The site on this bacterial HEPN domain-containing protein posed a mixed chemical problem. A patch of phenylalanines and aliphatic residues lay beside a basic cluster of lysine and arginines, with glutamates nearby. A binder had to cover the nonpolar surface without burying those charges unpaired.

Target sequence: MSENLEKVLQGCFHSKNGRPNLQVVLSNTKNVKQHIDKAHGNLRAMKLMYENDLFDWTVICGYYAMYHAVLAALYKIGIRATAHYCAIAAFKEFYVKRGRVEPKYAIYIKRAKQLEQKYAEFLDKAQENRVIEQYGVEVVTNDDAGWIIEDAKDFVLKIEEVLAE

Starting nanobody (VHH): EVQLVESGGGLVQAGGSLRLSCAASGFTVSPWDNTWYRQAPGKEREWVAAILKSGKANYADSVKGRFTISRDNSKNTVYLQMNSLKPEDTAVYYCNVLILEIGGYAKFYWGQGTQVTVSS

The two are predicted to dock like this:
Amino acid sequence: MSENLEKVLQGCFHSKNGRPNLQVVLSNTKNVKQHIDKAHGNLRAMKLMYENDLFDWTVICGYYAMYHAVLAALYKIGIRATAHYCAIAAFKEFYVKRGRVEPKYAIYIKRAKQLEQKYAEFLDKAQENRVIEQYGVEVVTNDDAGWIIEDAKDFVLKIEEVLAE
Amino acid sequence: EVQLVESGGGLVQAGGSLRLSCAASGFTVSPWDNTWYRQAPGKEREWVAAILKSGKANYADSVKGRFTISRDNSKNTVYLQMNSLKPEDTAVYYCNVLILEIGGYAKFYWGQGTQVTVSS
């Protein structure tokens, strides 16, 4: 257990100036299905990107496949999430720390998010600084893309298994 | 007011058994996930077992086959039956409940803990 996780969740549920990033809502089978469908769409895109040596896009699609599976899992238990860090924290607390999934699935999405975030940061720097030559190209290797494929497929399948009860 | 009170801890020889209780007041335990955590001196609090609102029980690998979580709705109490205890199980044991209110916040409630000491 981390006291940091509980504090993150309290902040996510408690917005001072707007809509909270985590909100207790009625469970909605339409939202669950919509996000599972998006997860599968990202798995298909991930495979296509990998087959065409687009390894940064492979990682992005793999992450978003897992992210949408997380959103589906949270909607199943009546939680709407709108920020990535809040959704992942809620997944850790309500699925991993409740034993609904094994701890490795938190590791899967964490590693994928870190790689996706490195790519997003390169794009932001390119816009601000006008010169970020080739920096983003060296972030994701074939080996990185290879393991995310297996992680994302396992993740989505596991979530579907848990959603079937 | 929501309260959780743990009891049933104590000193026991290795190989022995203890049954922990988590009595709830101010809410009903059955519609929520209920969990047991433990914290050994100098270590982070770790998850031990959960009984989900569905009734499904899940366990940490370190306690599978030795511990059983259960719930008695008539007594509004969650139990942790601990068998084949090892010195490594020495810790303060805490129960936790998560309450979700529609249109509101997720609320985490913790008991004060009960000490379990397993002598070798």
């Amino acid at each position: 257990m981390s006291e940091n996780l509980e504090k993150v969740l309290q902040g996510c549920f408690h917005s001072k100036n707007g809509r909270p990033n985590l909100q207790v809502v009625l469970s909605n089978t339409k939202n669950v299905k919509q996000h599972i469908d998006k997860a599968h769409g990202n798995l298909r895109a991930m495979k296509l990107m990998y087959e065409n040596d687009l390894f940064d896009w492979t990682v992005i699609c793999g992450y978003y496949a897992m992210y949408h599976a997380v959103l589906a899992a949270l909607y199943k238990i009546g939680i709407r999430a709108t920020a990535h860090y809040c959704a992942i924290a809620a997944f850790k607390e309500f699925y991993v720390k409740r034993g609904r999934v094994e701890p490795k699935y938190a590791i899967y999405i964490k590693r994928a998010k870190q790689l996706e975030q490195k790519y997003a940061e390169f794009l932001d720097k390119a816009q601000e600084n006008r010169v970020i030559e080739q920096y983003g190209v060296e972030v994701v290797t074939n080996d990185d893309a290879g393991w995310i494929i297996e992680d994302a497929k396992d993740f989505v399948l596991k979530i579907e298994e848990v959603l079937a009860e | 007011e929501v309260q959780l009170v743990e009891s049933g801890g104590g000193l026991v020889q290795a190989g022995g058994s203890l049954r922990l209780s988590c009595a709830a007041s101010g809410f009903t335990v059955s519609p929520w996930d209920n969990t047991w955590y433990r914290q050994a001196p100098g270590k982070e609090r770790e998850w031990v077992a959960a009984i989900l609102k569905s009734g499904k029980a899940n366990y940490a690998d370190s306690v599978k086959g030795r511990f059983t979580i259960s719930r008695d709705n008539s007594k509004n109490t969650v139990y942790l039956q601990m068998n084949s205890l090892k010195p490594e199980d020495t810790a303060v044991y805490y129960c936790n409940v998560l309450i979700l209110e529609i249109g509101g916040y997720a609320k985490f409630y913790w008991g004060q803990g009960t000490q379990v000491t397993v002598s070798s």

All structures and binding outcomes here were computed, not measured. Residues are numbered sequentially along each chain, not by an antibody scheme.

In the starting model, binder Asp33 formed salt bridges with target Arg98 and Arg100, while binder Trp47 and Asn58 hydrogen-bonded to the nearby target backbone. The binder's CDR3 loop covered the nonpolar patch, including target Phe13, Val24 and Phe94.

## Candidate 1

V29I+Y105G was predicted to stabilize the complex, and became the parent sequence. In CDR3, binder Tyr105 had rested against target Phe13 and His14, whereas glycine only grazed Phe13 and Val24. New contacts appeared elsewhere: binder Glu44, Leu100 and Ile102 reached target Met1, Ile79 and Val24, respectively. Glycine may have let the loop settle closer. Position 29 in CDR1 made no lasting contact as either residue, but an indirect contribution remained possible.

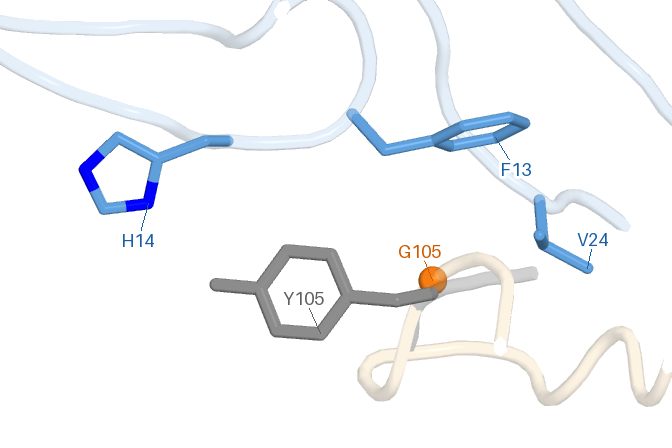
Y105G beside target Phe13, His14 and Val24, with the old side chain gray, the new residue orange and the target blue. In every panel, a dashed line is a polar contact in that particular model; only those that persist from model to model count as bonds in the text.

## Candidate 2

Carrying G105M+A106F, the modelled complex appeared far less stable than with the parent sequence. Both small CDR3 residues had lain near target Phe13, with binder Ala106 directly against it. The variant had no reliable placement, so crowding by the larger side chains was only an inference.

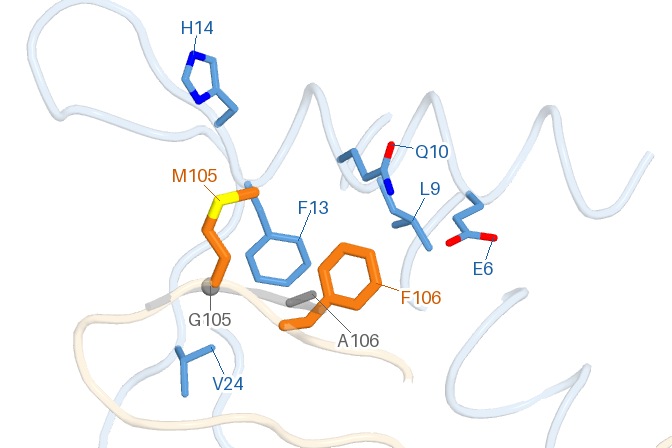
G105M+A106F near target Leu9, Phe13, His14 and Val24.

## Candidate 3

Judged against the parent sequence, D33T+L52R conferred greatly diminished predicted binding. Binder Asp33 in CDR1 had paired with target Arg98 and Arg100, and Leu52 in CDR2 had leaned on the latter. No dependable binding mode remained. Removing an acid and adding a base beside two arginines plausibly replaced attraction with repulsion.

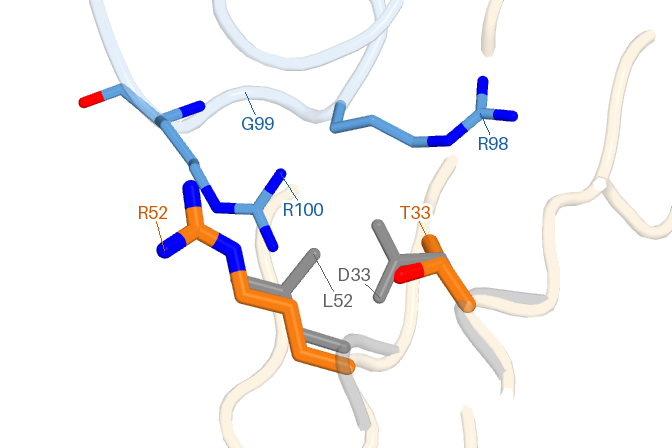
D33T+L52R overlaid on the parent's pose, with target Arg98, Gly99 and Arg100.

## Candidate 4

With K53R+L98V present, the binder's predicted hold tightened greatly, and both changes were carried forward. In CDR3, binder Val98 kept leucine's contact with target Phe94. In CDR2, Lys53 had made no persistent contact, and its replacement sat near target Arg100, a like charge. The contacts did not explain the gain, although the shorter, branched valine may have fitted better or steadied the loop's base.

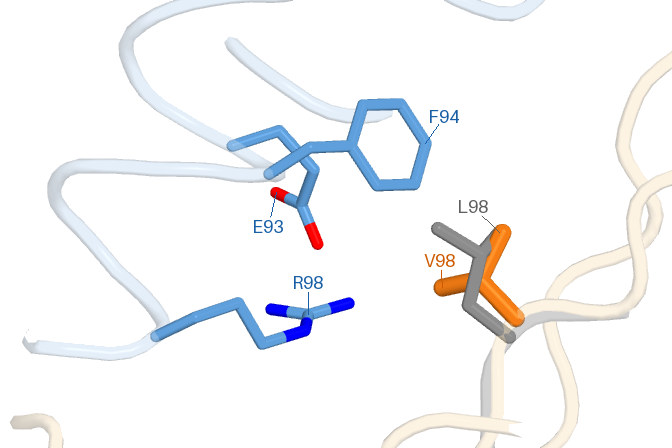
L98V beside target Glu93, Phe94 and Arg98.

## Candidate 5

Given D33Q+R53G, binding was expected to be much diminished. Glycine removed the binder's positive charge near target Arg100, but neutral glutamine could not reproduce the salt bridges of binder Asp33. The binder's position became uncertain. Lost charge pairing or a floppier CDR2 may have outweighed any relief from repulsion.

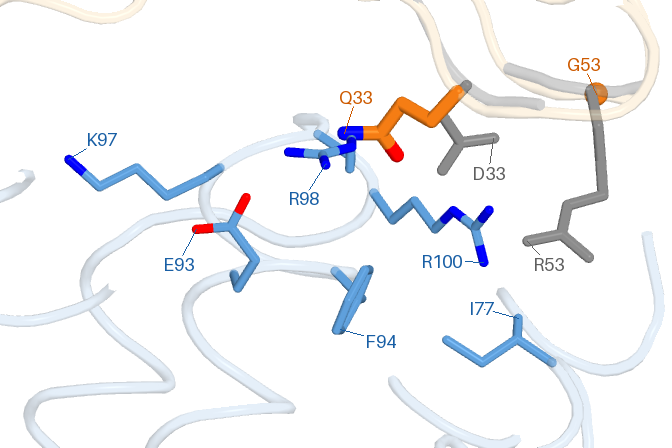
D33Q+R53G overlaid on the parent's pose, near target Phe94, Lys97, Arg98 and Arg100.

## Candidate 6

D33N+G105D was predicted to destabilize the complex severely, leaving no well-defined arrangement. Asparagine kept roughly the shape of binder Asp33 without the charge that had engaged the target arginines. Aspartate also put a charge where binder Gly105 had skimmed the target's nonpolar Phe13 and Val24. Either change could have caused the loss.

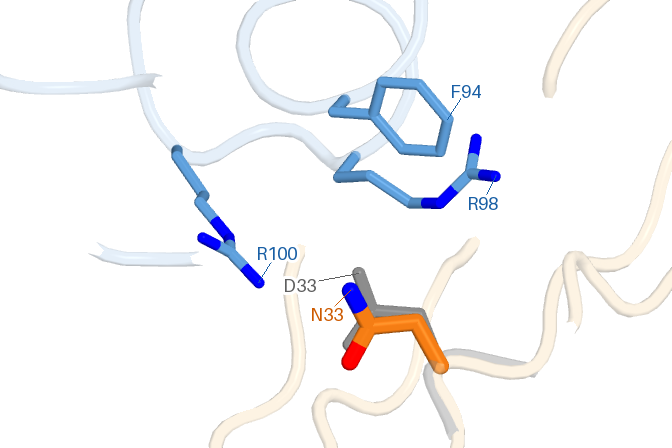
D33N overlaid on the parent's pose, with target Phe94, Arg98 and Arg100.

## Candidate 7

Carrying L52M+V98P, the computed complex appeared much less stable than with the parent sequence. Binder Leu52 had lain along target Arg98 and Arg100, and binder Val98 against target Phe94. The variant could not be placed with confidence. Proline lacks a backbone hydrogen-bond donor and may have distorted the base of CDR3, though the flexible methionine could also have contributed.

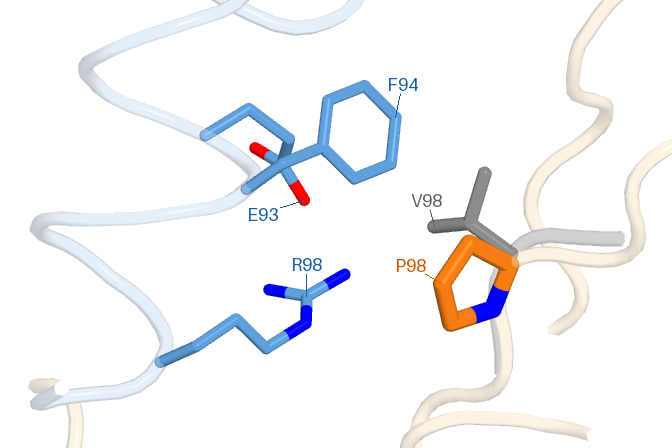
V98P overlaid on the parent's pose, with target Glu93, Phe94 and Arg98.

## Candidate 8

Judged against the parent sequence, the R53T+F108V variant's predicted hold was far looser. In CDR3, binder Phe108 had spanned target Glu6, Leu9, Gln10 and Glu93, a surface that valine was probably too short to cover. Threonine removed the like charge near target Arg100, yet no convincing complex emerged.

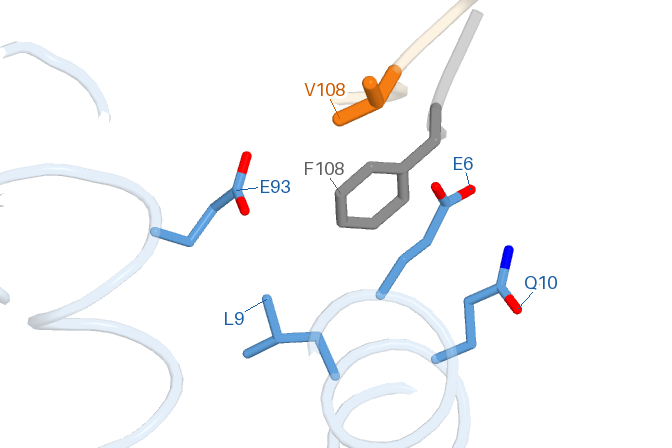
F108V overlaid on the parent's pose, with target Glu6, Leu9, Gln10 and Glu93.

## Candidate 9

G104Q+F108Y left the complex's predicted stability about unchanged, and the parent sequence was kept. Binder Tyr108 still met target Glu6 and Glu93 and added a hydrogen bond to Glu93, but gave up Leu9 and Gln10. Binder Glu44 also lost target Met1, while CDR3 position 104 made no regular contact before or after. The polar gain may have roughly offset the lost packing.

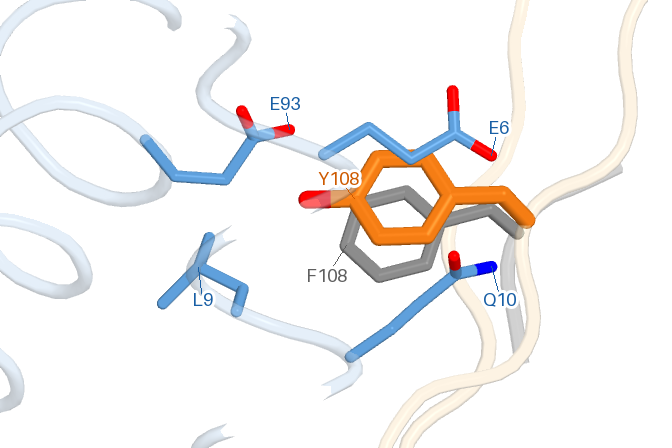
F108Y beside target Glu6, Leu9, Gln10 and Glu93.

## Candidate 10

Carrying L52S+L100F, the modelled complex appeared far less stable, with no trustworthy geometry. In CDR3, binder Leu100 had nestled among target Val24, Ile79 and Phe94, where a rigid ring may not have fitted. Serine also lacked the carbon surface that binder Leu52 had offered the target arginines.

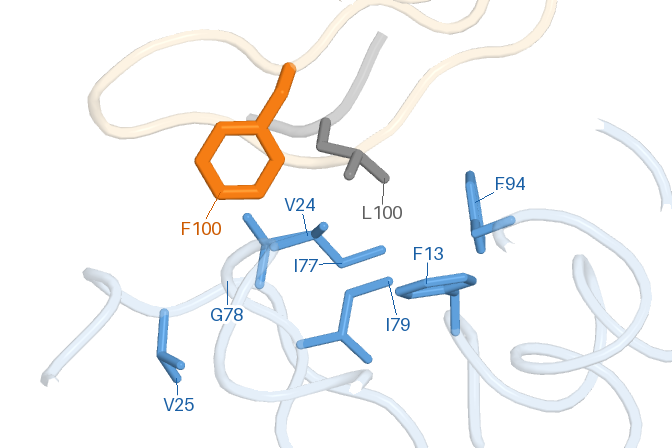
L100F overlaid on the parent's pose, near target Phe13, Val24, Ile79 and Phe94.

## Candidate 11

Judged against the parent sequence, K56W+N96F conferred much weaker predicted binding. In CDR2, binder Lys56 had formed a salt bridge with target Glu165, whereas tryptophan found no consistent partner. At the base of CDR3, Phe96 only brushed target Glu93 and Arg98, as asparagine had, and binder Leu100 lost target Phe94. The added bulk thus brought no new packing, and either lost interaction may have mattered.

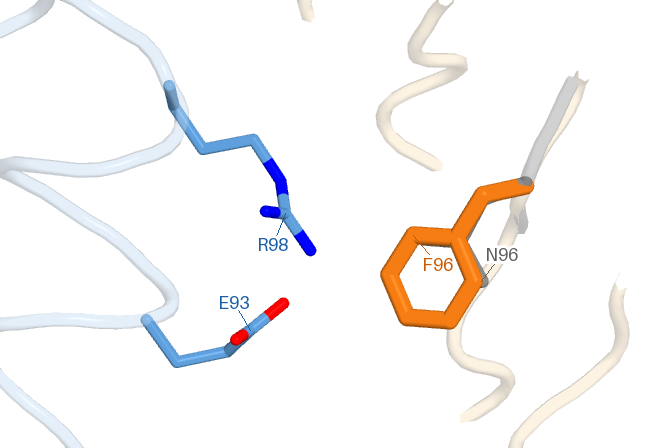
N96F beside target Glu93 and Arg98.

## Candidate 12

With P31N+I102M present, the predicted hold tightened, and this variant became the parent sequence. In CDR3, binder Met102 kept isoleucine's contacts with target Val24 and Val25 but dropped Leu26. Position 31 in CDR1 had no sustained contact in either form. The contacts offered no clear explanation, and the gain could not be assigned to one change.

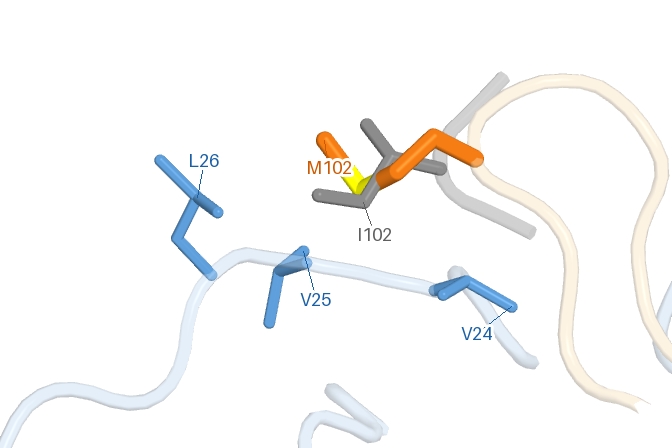
I102M beside target Val24, Val25 and Leu26.

## Candidate 13

Given D33Y+L100W, binding was expected to fall sharply. In the new parent sequence, binder Asp33 still paired with target Arg98, and binder Leu100 still sat among target Val24, Ile79 and Phe94. The variant had no settled orientation. Tyrosine removed the charge, and tryptophan may have overfilled the nonpolar site.

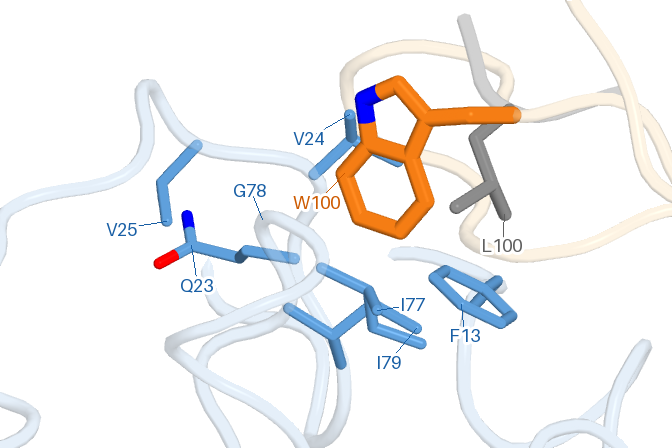
L100W overlaid on the parent's pose, near target Phe13, Val24, Ile77 and Ile79.

## Candidate 14

Judged against the parent sequence, the G105Q+F108L variant's computed hold was far looser, and its placement was unreliable. Leucine kept the hydrophobicity of binder Phe108 but lacked the flat ring that had covered target Glu6, Leu9, Gln10 and Glu93. This suggested a preference for an aromatic residue, although polar glutamine near target Phe13 and Val24 may also have been costly.

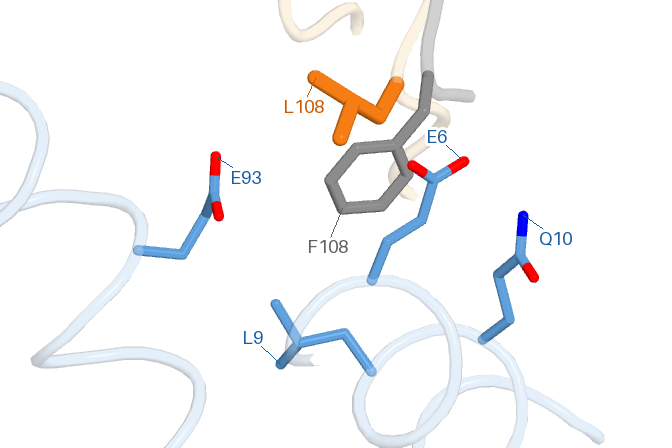
F108L overlaid on the parent's pose, with target Glu6, Leu9, Gln10 and Glu93.

## Candidate 15

L52F+V98F was predicted to destabilize the complex greatly. Rings replaced binder Leu52, which had lain against the target arginines, and binder Val98, which had met target Phe94. No credible binding mode was found. Binder position 98 had accommodated leucine and valine, so phenylalanine may have exceeded the available room.

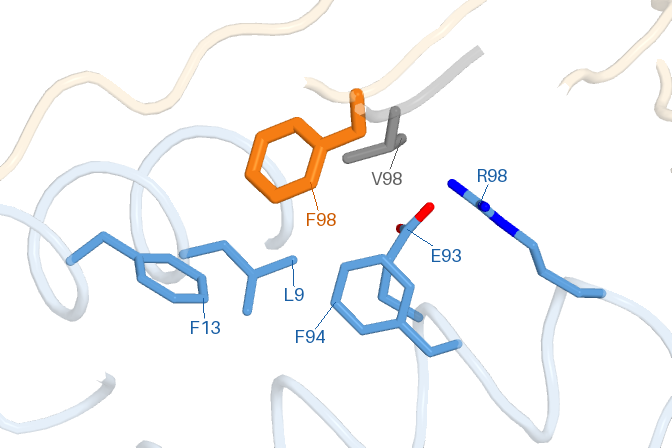
V98F near target Leu9, Phe13, Glu93, Phe94 and Arg98.

## Candidate 16

Carrying T35W+L100W, the modelled complex appeared far less stable than with the parent sequence. Binder Thr35 in CDR1 had lightly touched target Lys97 and Arg98, while binder Leu100 had contacted target Val24, Ile79 and Phe94. The variant's contacts could not be established. One or both tryptophans may have held the surfaces apart.

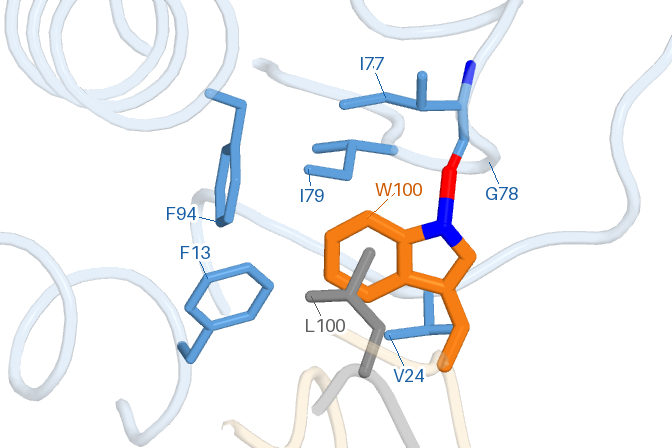
L100W near target Phe13, Val24, Ile79 and Phe94.

## The resulting design

Candidate 12 was the best design overall. It carried V29I+P31N+K53R+L98V+I102M+Y105G, had a confidently modelled interface, and was predicted to bind far better than the starting nanobody.

Final sequence: EVQLVESGGGLVQAGGSLRLSCAASGFTISNWDNTWYRQAPGKEREWVAAILRSGKANYADSVKGRFTISRDNSKNTVYLQMNSLKPEDTAVYYCNVVILEMGGGAKFYWGQGTQVTVSS

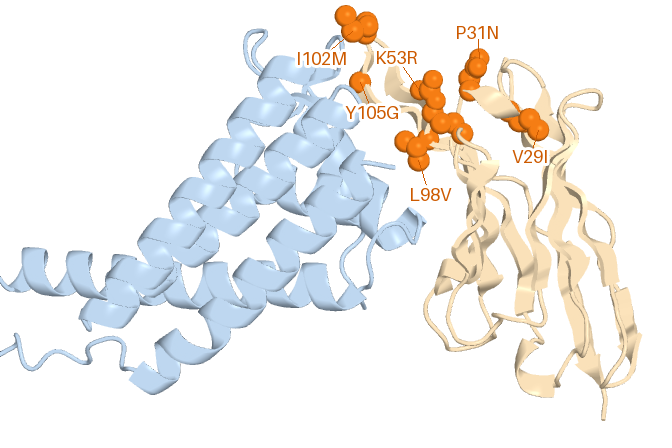
The final complex, with the target pale blue, the binder pale orange and side chains that differ from the start as orange spheres.

At the target's basic cluster, the predictions favored an acid at binder position 33, paired with target Arg98, and leucine at binder position 52 alongside the arginines. Binder Trp47 and Asn58 supplied hydrogen bonds to the target backbone but were never varied. Binder Lys56 supplied a positive partner for target Glu165.

Across the nonpolar patch, they favored moderate aliphatic side chains in CDR3: Val98 on target Phe94, Leu100 among target Val24, Ile79 and Phe94, and Met102 on target Val24 and Val25. The best design kept binder positions 105 and 106 small, and position 108 appeared to need a ring, either phenylalanine or tyrosine.

The predictions disfavored variants that neutralized binder Asp33, replaced Leu52 or Lys56, removed the ring at 108, put proline at 98, or introduced aromatic bulk at 35, 96, 98, 100 or 106. Because every candidate carried two changes, each single-position preference remained an inference.